The target was a DUF7768 domain-containing protein from Helicobacter.

Target sequence: MEEPKLICYVASPVKNILELENYTPKAWQRVMDMAESGCREVKERGYIPLSPVLLFAKVYCEEKQREEALKDGLALLAKCHCFYEVKSAYKSEGVAKEREVAIDLGLALLN

Starting antibody Fv, numbered sequentially along each chain: VH: EVQLVESGGGLVQPGGSLRLSCAASEFTDDSYAMSWVRQAPGKGLEWVSVILYLDLTFYADSVKGRFTISRDSSKNTLYLQMNSLRAEDTAVYYCARKRLAGELEYWGQGTLVTVSS VL: DIQMTQPPSPLFASVGDRVTITCRASQSVNDRLAWYQQKPGKAPKLLIYKASSLQSGVPSRFSGSGSETEFTLTISSLQPDDFATYYCQQSFKLPWTFGQGTKVEIK

Folding the sequences together gives this model.
């Protein structure tokens, strides 16, 4: 019997990009592109990618539901096996906090 | 140095409720995690619950559904709401601040909970 | 759940002895292993984290070693202050679990 692939939480910056670029459609596209790039990398490594950014973008309102989205993202992180941080020039405190939680929960860090 | 002081322990009937408090001397950032650990008289240590970043919470199976961990950062206080108490919940309850990866660096003195008819 | 097993208590020793306490995990915990000392009526005190890192303020006669499933706490020269109960704890995966404790008593 083939063992199921492990699920990898893909962490990528959101707020840092949006605030720097004034919440423009181009800023949002960059956020989505980063998340997608991370997911492709994780998928190519043989994991099931799970990005809260891609999953929540059309369901949660960033202005009104950011805290809810962050909490729900951490709940998903807790169900994953691995953690992958998208490399970027944007410094993200949110991603750093997600990494700390991943360590606390014993997730395998891919990077 | 972080100082932790538990309170709220006491004698309670089976099926009863108690709320434990843990006052901390400081919460210097919001990335710290807090945990409750208990020790039945003459027995070893048992992890009970943890609260992580953005109030992500986890519980030991023995207390899941009956105990609720929470915190009020404006008061530097951690809480453990204990409902439907059983005799086997009798223990000294310690609050502890987590270092990283589950290591418990700072501990309070403990508060005794006795569940007895 | 990951079960942590320590040797039976008590462990008898004399001042000046080299004391070793082992801890075995039912599955790999990598290096996410901590050691605590507890004296009667007191809260536990963290001694070692990440299997081998010495907590600030802990005497250098304490050391930790091991990885994966087998871990050892060593007291190089037992002092009178070291008669206590020692617990290992894995922090690799929730629920975090402790060994049952090993009490070091005077011989």
């Amino acid at each position: 019997m083939e063992e199921p692939k492990l699920i990898c939480y893909v962490a990528s910056p959101v707020k840092n990009i949006l605030e720097l670029e004034n919440y423009t459609p181009k800023a949002w596209q960059r956020v989505m592109d980063m998340a997608e790039s991370g997911c492709r990398e994780v998928k190519e490594r043989g994991y099931i990618p799970l990005s809260p950014v891609l999953l929540f973008a059309k369901v949660y309102c960033e202005e009104k539901q950011r805290e809810e989205a962050l909490k729900d993202g951490l709940a998903l992180l807790a169900k994953c096996h691995c953690f992958y941080e998208v490399k970027s020039a944007y410094k993200s405190e949110g991603v750093a906090k997600e990494r700390e939680v991943a360590i606390d929960l014993g997730l395998a860090l891919l990077n | 140095e972080v100082q932790l002081v538990e309170s709220g322990g006491g004698l309670v009937q089976p099926g009863g409720s108690l709320r434990l408090s843990c006052a901390a001397s400081e919460f210097t950032d919001d990335s710290y995690a807090m945990s409750w650990v208990r020790q039945a008289p003459g027995k070893g240590l048992e992890w009970v619950s943890v609260i992580l970043y953005l109030d992500l919470t986890f519980y030991a199976d023995s207390v899941k559904g009956r105990f609720t961990i929470s915190r009020d950062s404006s008061k530097n206080t951690l809480y453990l709401q204990m409902n439907s108490l059983r005799a086997e919940d009798t223990a000294v309850y310690y609050c502890a601040r987590k270092r990283l990866a589950g290591e418990l660096e700072y501990w309070g003195q403990g508060t005794l909970v006795t569940v007895s008819s | 759940d990951i079960q942590m097993t320590q040797p039976p208590s008590p462990l008898f020793a004399s001042v000046g002895d080299r004391v070793t306490i082992t801890c075995r995990a039912s599955q790999s915990v990598n290096d996410r292993l901590a050691w605590y000392q507890q004296k009667p009526g007191k809260a536990p005190k963290l001694l070692i984290y990440k299997a081998s890192s010495l907590q600030s303020g802990v005497p250098s006669r304490f050391s930790g070693s091991g990885s994966e499933t087998e871990f050892t706490l060593t007291i190089s020269s037992l002092q009178p202050d070291d008669f206590a109960t020692y617990y290992c704890q894995q922090s690799f995966k929730l629920p975090w679990t402790f060994g049952q404790g090993t009490k070091v008593e005077i011989k």

All structures and outcomes here were computed, and none was tested experimentally.

## Variant 1

The starting design, the first template, received heavy-chain A to W at position 101 and G to E at 102, plus light-chain R to Y at 32. A101's backbone had hydrogen-bonded to target D104, while G102 grazed target D104 and R32 target I103. Carrying these changes, the antibody was predicted to be a much weaker binder. No reliable pose emerged, and no single change could be blamed.

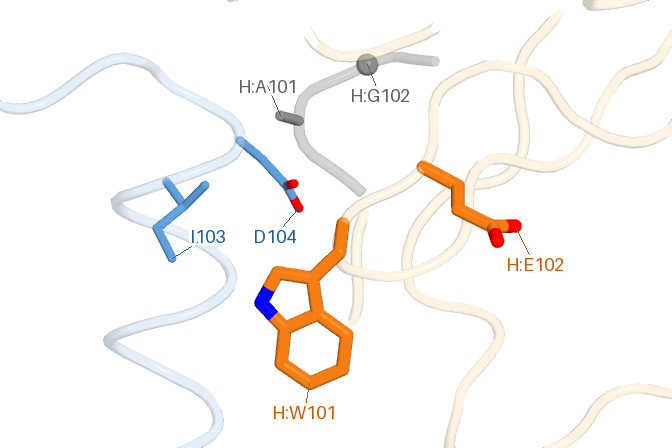
Heavy-chain A101W and G102E overlaid on the template's pose near target I103 and D104, with old side chains gray, new ones orange and target residues blue. The close-ups each come from a single predicted structure, whose polar contacts are dashed; the description keeps to bonds found in a majority of the models.

## Variant 2

The change was light-chain L to P at position 94, in CDR-L3, where leucine had only brushed target L105. Versus the template, predicted binding was far better. P94 packed against target L105, while light-chain F92 gained packing on target G106 and W96 on target D104. Proline restricts the backbone and may have held the loop in a fitting shape. This became the template.

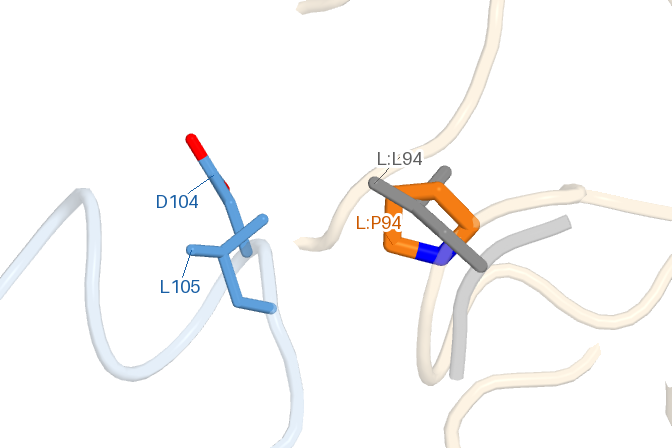
Light-chain L94P with target D104 and L105.

## Variant 3

Heavy-chain L to F at position 54 replaced a CDR-H2 leucine nestled against target L70, K71 and L74. Taken alone, this change was expected to loosen binding greatly. Phenylalanine kept those contacts and reached target E67, but heavy-chain Y53 lost target L74. The bulkier ring may have crowded its neighbor.

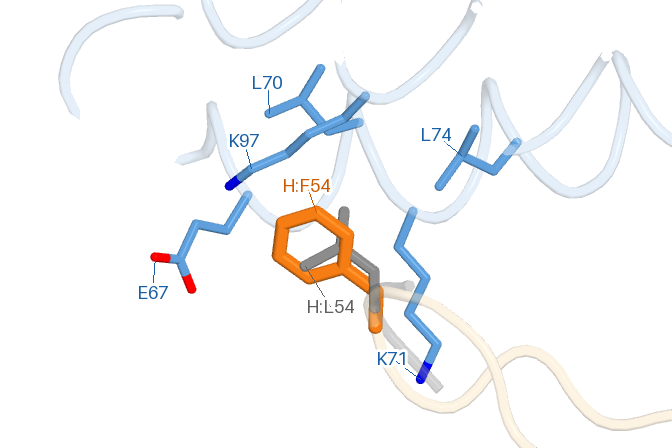
Heavy-chain L54F with target E67, L70, K71, L74 and K97.

## Variant 4

The light chain received R to Y at position 32 and F to Y at 92. R32 had grazed target I103, and F92 had packed on target G106, with a hydrogen bond between their backbones. The predicted call was sharply reduced binding. Without a dependable pose, the cause stayed unclear.

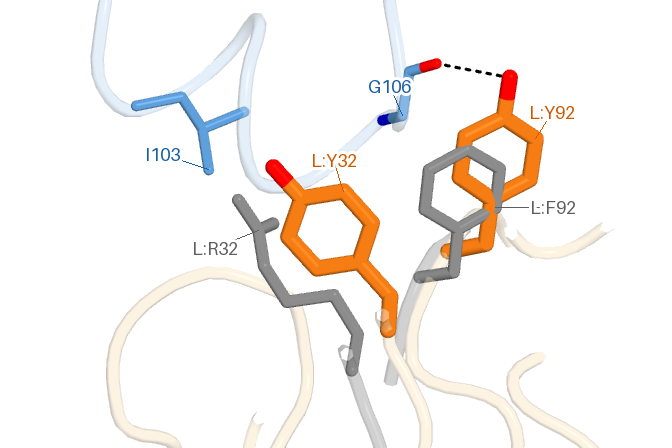
Light-chain F92Y and R32Y with target I103 and G106.

## Variant 5

Heavy-chain Y to N at position 53 replaced a ring lying across target L74, K97 and V101. According to the structural model, binding decreased greatly, and no pose was convincing. Small, polar asparagine probably could not cover this largely nonpolar patch.

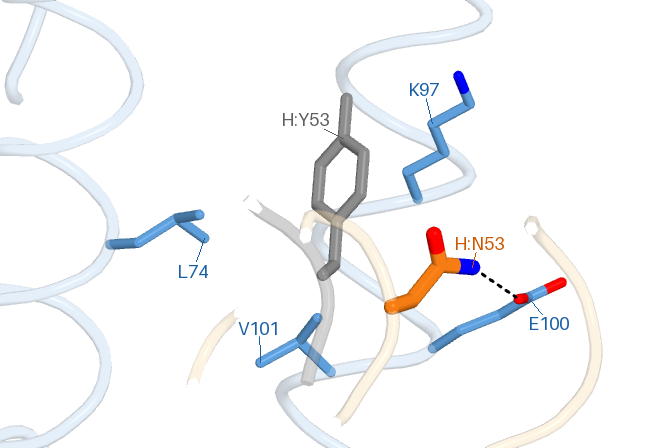
Heavy-chain Y53N with target L74, K97, E100 and V101.

## Variant 6

Heavy-chain L to F at position 54 was paired with light-chain P to R at 94. L54 had touched target L70, K71 and L74, and P94 target L105. With both, the antibody was predicted to be a far weaker binder and had no reliable pose. F54 had already fared badly alone, so arginine's share was unknown.

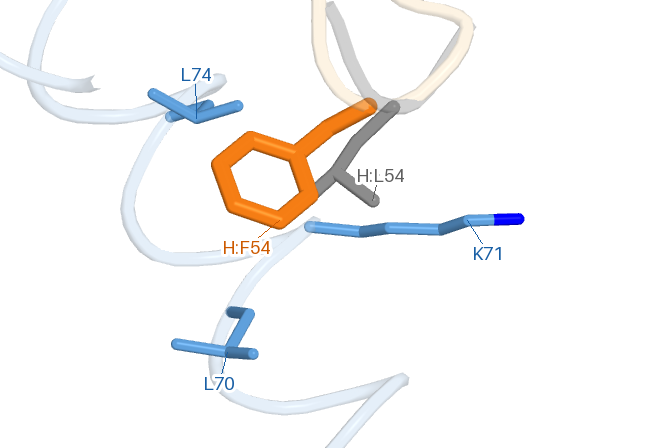
Heavy-chain L54F overlaid on the template's pose near target L70, K71 and L74.

## Variant 7

This variant combined heavy-chain A to G at position 33 and E to P at 103 with light-chain K to R at 93. Only K93 had made steady, if light, contact, with target D104, L105 and G106. Versus the template, modelled binding was better. The contacts stayed the same and did not explain the gain. All three changes entered the template.

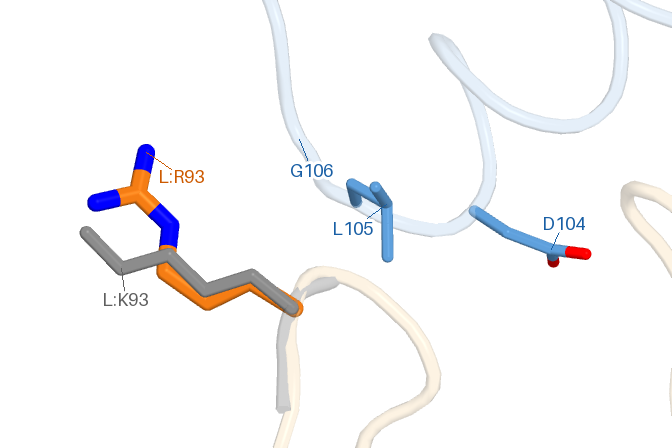
Light-chain K93R with target D104, L105 and G106.

## Variant 8

Light-chain P to K at position 94 replaced the proline resting on target L105. On its own, this change was predicted to make binding less tight. Lysine only skimmed L105, and two hydrogen bonds disappeared: light-chain F92 to target G106, and heavy-chain S31 to target K97. Like leucine, lysine probably left the loop less well organized than proline did.

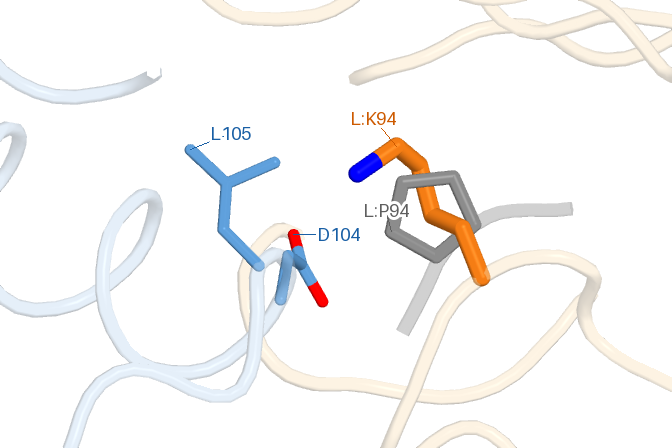
Light-chain P94K with target D104 and L105.

## Variant 9

The changes were heavy-chain F to E at position 58 and K to R at 98, plus light-chain R to H at 93. F58 had packed on target L105, K98 had formed a salt bridge with target D104, and R93 had brushed target residues 104 to 106. The prediction was a steep drop in binding, with no trustworthy pose. A charge beside nonpolar L105 or an altered salt bridge could have contributed.

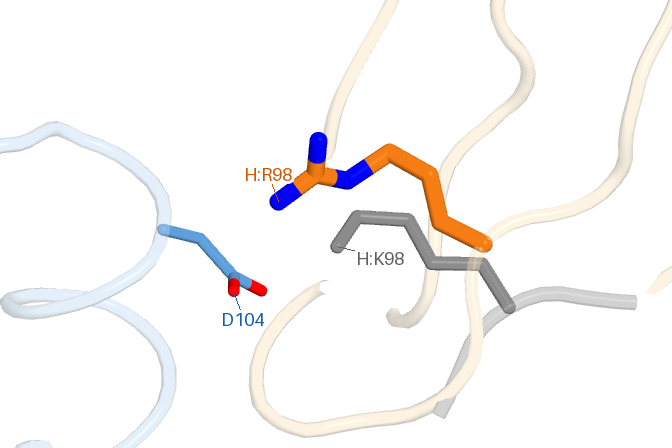
Heavy-chain K98R with target D104.

## Variant 10

Heavy-chain T to I at position 28 accompanied light-chain W to F at 96. T28 had no steady target contact, while W96 lay against target D104. In the model, binding increased. F96 still packed on D104 and light-chain R93 settled against target L105, although heavy-chain S31 lost its hydrogen bond to target K97. The smaller ring may have let CDR-L3 fit more closely, but neither change was tested separately. Both joined the template.

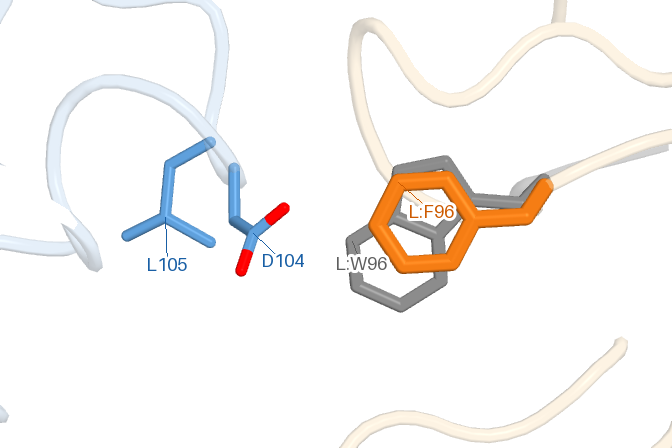
Light-chain W96F with target D104 and L105.

## Variant 11

Heavy-chain G to S at position 102 added a side chain where CDR-H3 grazed target D104. Carrying serine, the antibody was expected to be a weaker binder. The contact was unchanged and offered no explanation, though the loop may need glycine's backbone freedom.

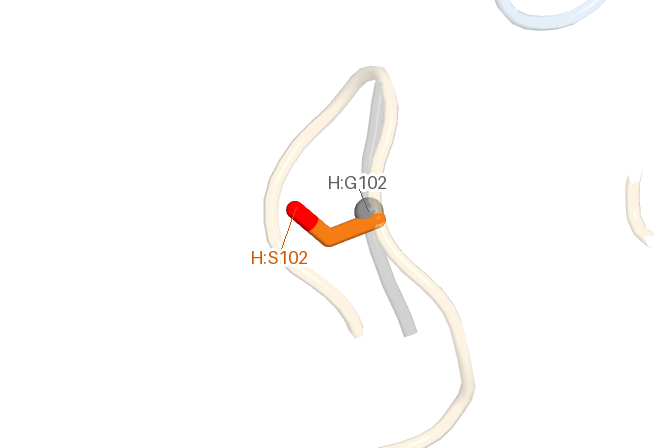
Heavy-chain G102S, with no target residue close enough to draw.

## Variant 12

Light-chain S to N at position 91 altered a residue in faint contact with target D104. Versus the template, predicted binding was about equal. Asparagine touched D104 just as lightly, suggesting room for either small polar residue. The template kept serine.

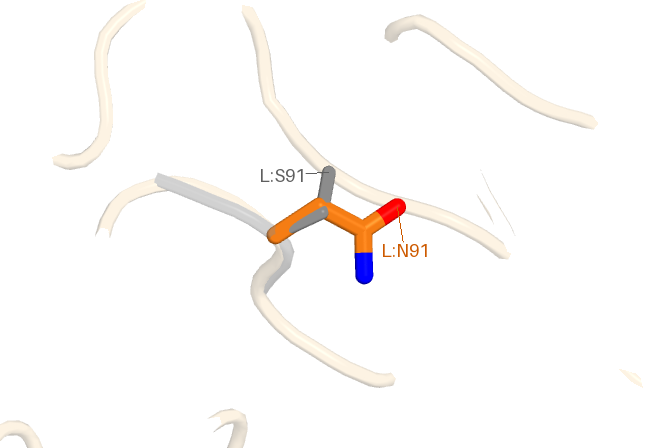
Light-chain S91N, with no target residue close enough to draw.

## Variant 13

The heavy chain received L to V at position 54, F to I at 58 and K to R at 98. L54 had packed on target L70, K71 and L74, F58 on target L105, and K98 had paired with target D104. Together, the changes were expected to make binding far less tight, and no credible pose was found. Though chemically conservative, they reshaped three contact points at once.

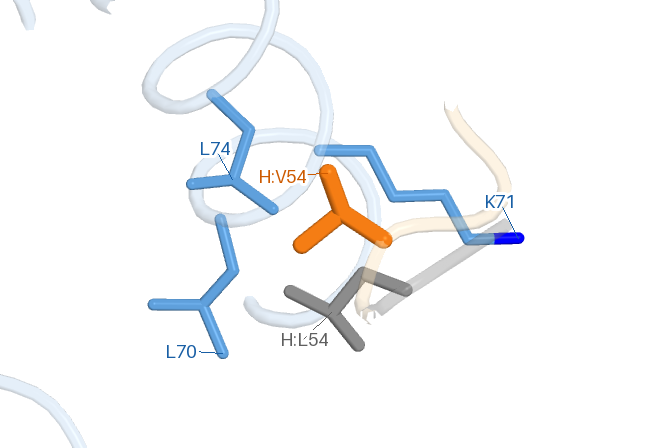
Heavy-chain L54V overlaid on the template's pose near target L70, K71 and L74.

## Variant 14

Heavy-chain Y to M at position 53 and L to A at 54 came with light-chain R to W at 32. Y53 had covered target L74, K97 and V101, L54 target L70, K71 and L74, and R32 by now packed on target I103. The predicted call was greatly reduced binding. M53 lost V101 and A54 lost L74, while W32 kept I103 and heavy-chain L56 gained target L105. Thinner nonpolar packing was a plausible cause.

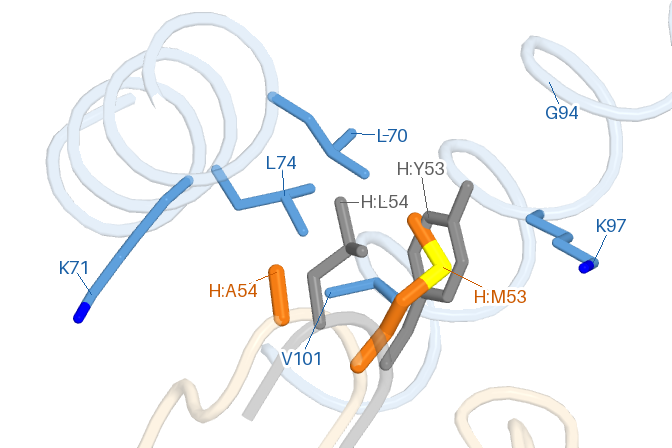
Heavy-chain Y53M and L54A with target L70, K71, L74, K97 and V101.

## Variant 15

Heavy-chain A to S at position 101 joined light-chain F to Y at 92 and P to A at 94. A101 had packed on target E100 and I103 and bonded to target D104, F92 had held target G106, and P94 target L105. According to the model, binding fell steeply. S101 added a hydrogen bond to E100, Y92 added one to G106's backbone, and heavy-chain D30 formed a salt bridge with target K97. A94, however, lost L105 and only grazed D104. Losing proline may have outweighed the new polar contacts, which must compete with water.

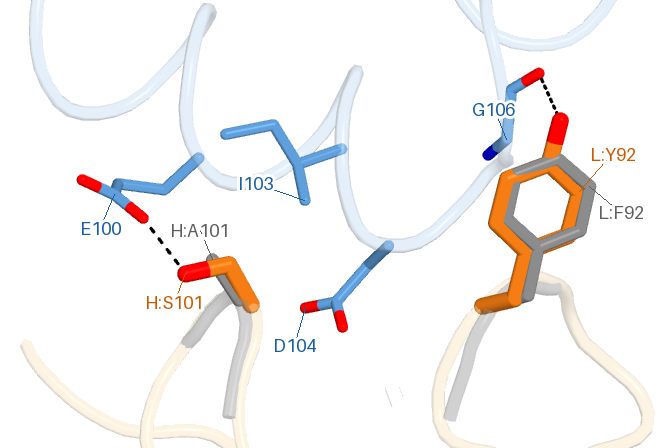
Heavy-chain A101S and light-chain F92Y with target E100, I103, D104 and G106.

## Variant 16

The heavy chain received Y to D at position 53 and G to M at 102. Y53 had spanned target L74, K97 and V101, and G102 had brushed target D104. With these changes, the antibody was predicted to be a weaker binder. D53 kept L74 and K97 but lost V101, while M102 still only brushed D104. Either change could have been responsible, since both positions had suffered from single changes.

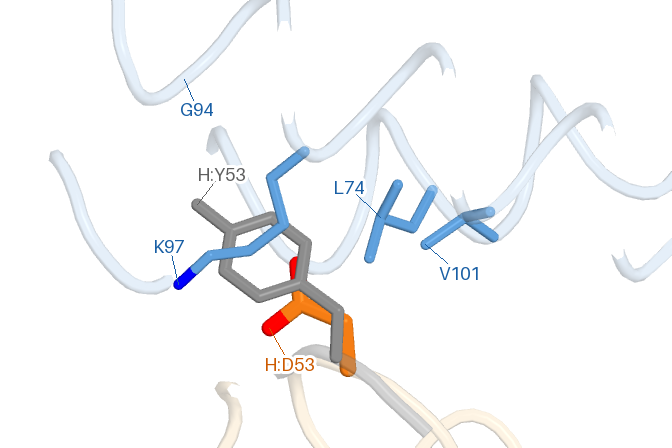
Heavy-chain Y53D with target L74, G94, K97 and V101.

## Variant 17

Heavy-chain L to K at position 52 replaced a leucine lightly touching target D104 and L105. Versus the template, computed binding was far worse, with no reliable pose. Despite the nearby acidic D104, lysine may have been hard to bury here, close to the positive heavy-chain K98.

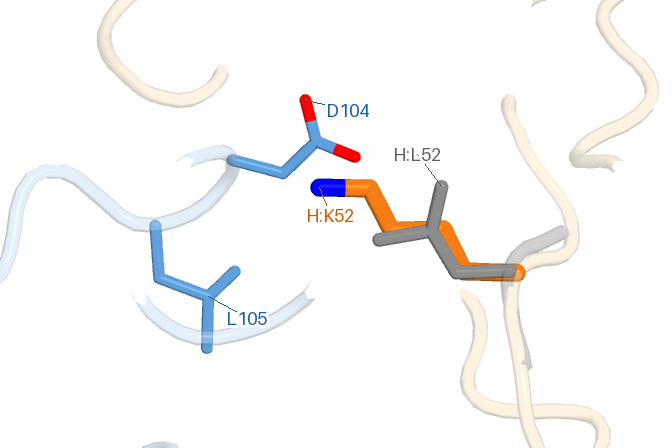
Heavy-chain L52K overlaid on the template's pose near target D104 and L105.

## Variant 18

The heavy chain received Y to L at position 53, L to Y at 56 and R to L at 99. Y53 had covered target L74, K97 and V101, while L56 had grazed target V101 and L105, and R99 target D104. This combination was expected to bind much less tightly.

L53 lost K97, Y56 packed on target A78 and L105, and L99 still grazed D104. Heavy-chain L52 gained packing on D104, L54 traded target L70 for A75, and L100 traded target E100 for K97. Light-chain F92 lost its backbone bond to target G106. The antibody seemed to have shifted into a poorer fit.

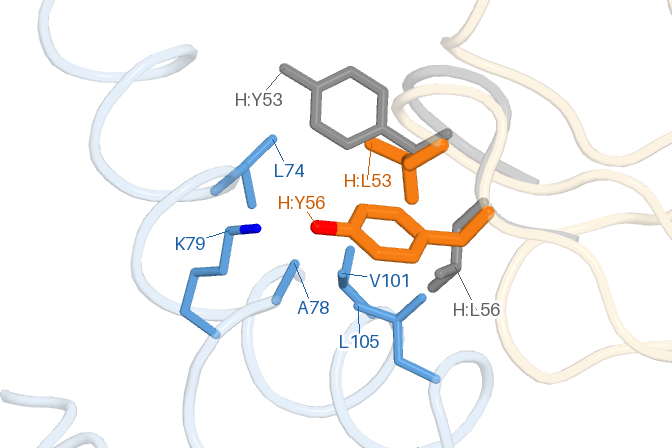
Heavy-chain Y53L and L56Y near target L74, A78, V101 and L105, with the template overlaid on the new pose.

## The final design

Variant 10 was the best overall, with a confidently modelled interface and far better predicted binding than the start. It carried heavy-chain T28I, A33G and E103P, and light-chain K93R, L94P and W96F.

Final sequence: VH: EVQLVESGGGLVQPGGSLRLSCAASEFIDDSYGMSWVRQAPGKGLEWVSVILYLDLTFYADSVKGRFTISRDSSKNTLYLQMNSLRAEDTAVYYCARKRLAGPLEYWGQGTLVTVSS VL: DIQMTQPPSPLFASVGDRVTITCRASQSVNDRLAWYQQKPGKAPKLLIYKASSLQSGVPSRFSGSGSETEFTLTISSLQPDDFATYYCQQSFRPPFTFGQGTKVEIK

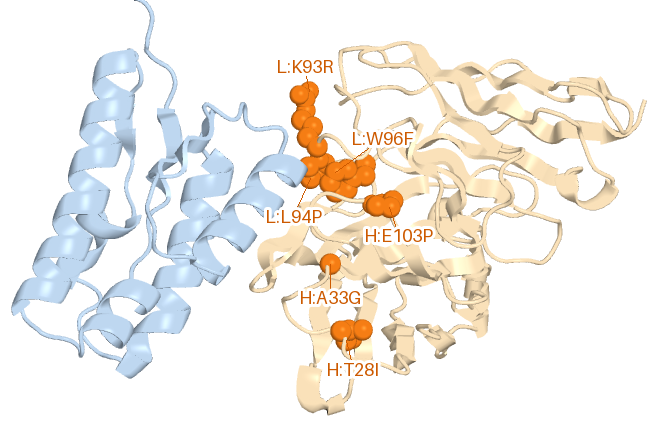
The final complex, with the target pale blue, the antibody pale orange and side chains differing from the start as orange spheres.

## What the target wanted

The predictions favored nonpolar cover for the target's helices: an aromatic heavy-chain Y53 across target L74, K97 and V101, and a medium-sized L54 against target L70, K71 and L74. Target D104 was held by heavy-chain K98's salt bridge, heavy-chain A101's backbone and light-chain F96's ring. Heavy-chain L100 and A101 and light-chain R32 covered target E100 and I103.

Target L105 was enclosed by heavy-chain F58 and light-chain R93 and P94, while light-chain F92 bonded to target G106's backbone. The rigid, nonpolar P94 gave the clearest gain from a single change.

The predictions argued against a small polar residue at heavy-chain 53, a bulky ring at 54, lysine at 52, and replacing heavy-chain G102 or light-chain P94. Extra hydrogen bonds did not rescue a variant that gave up that proline and its packing.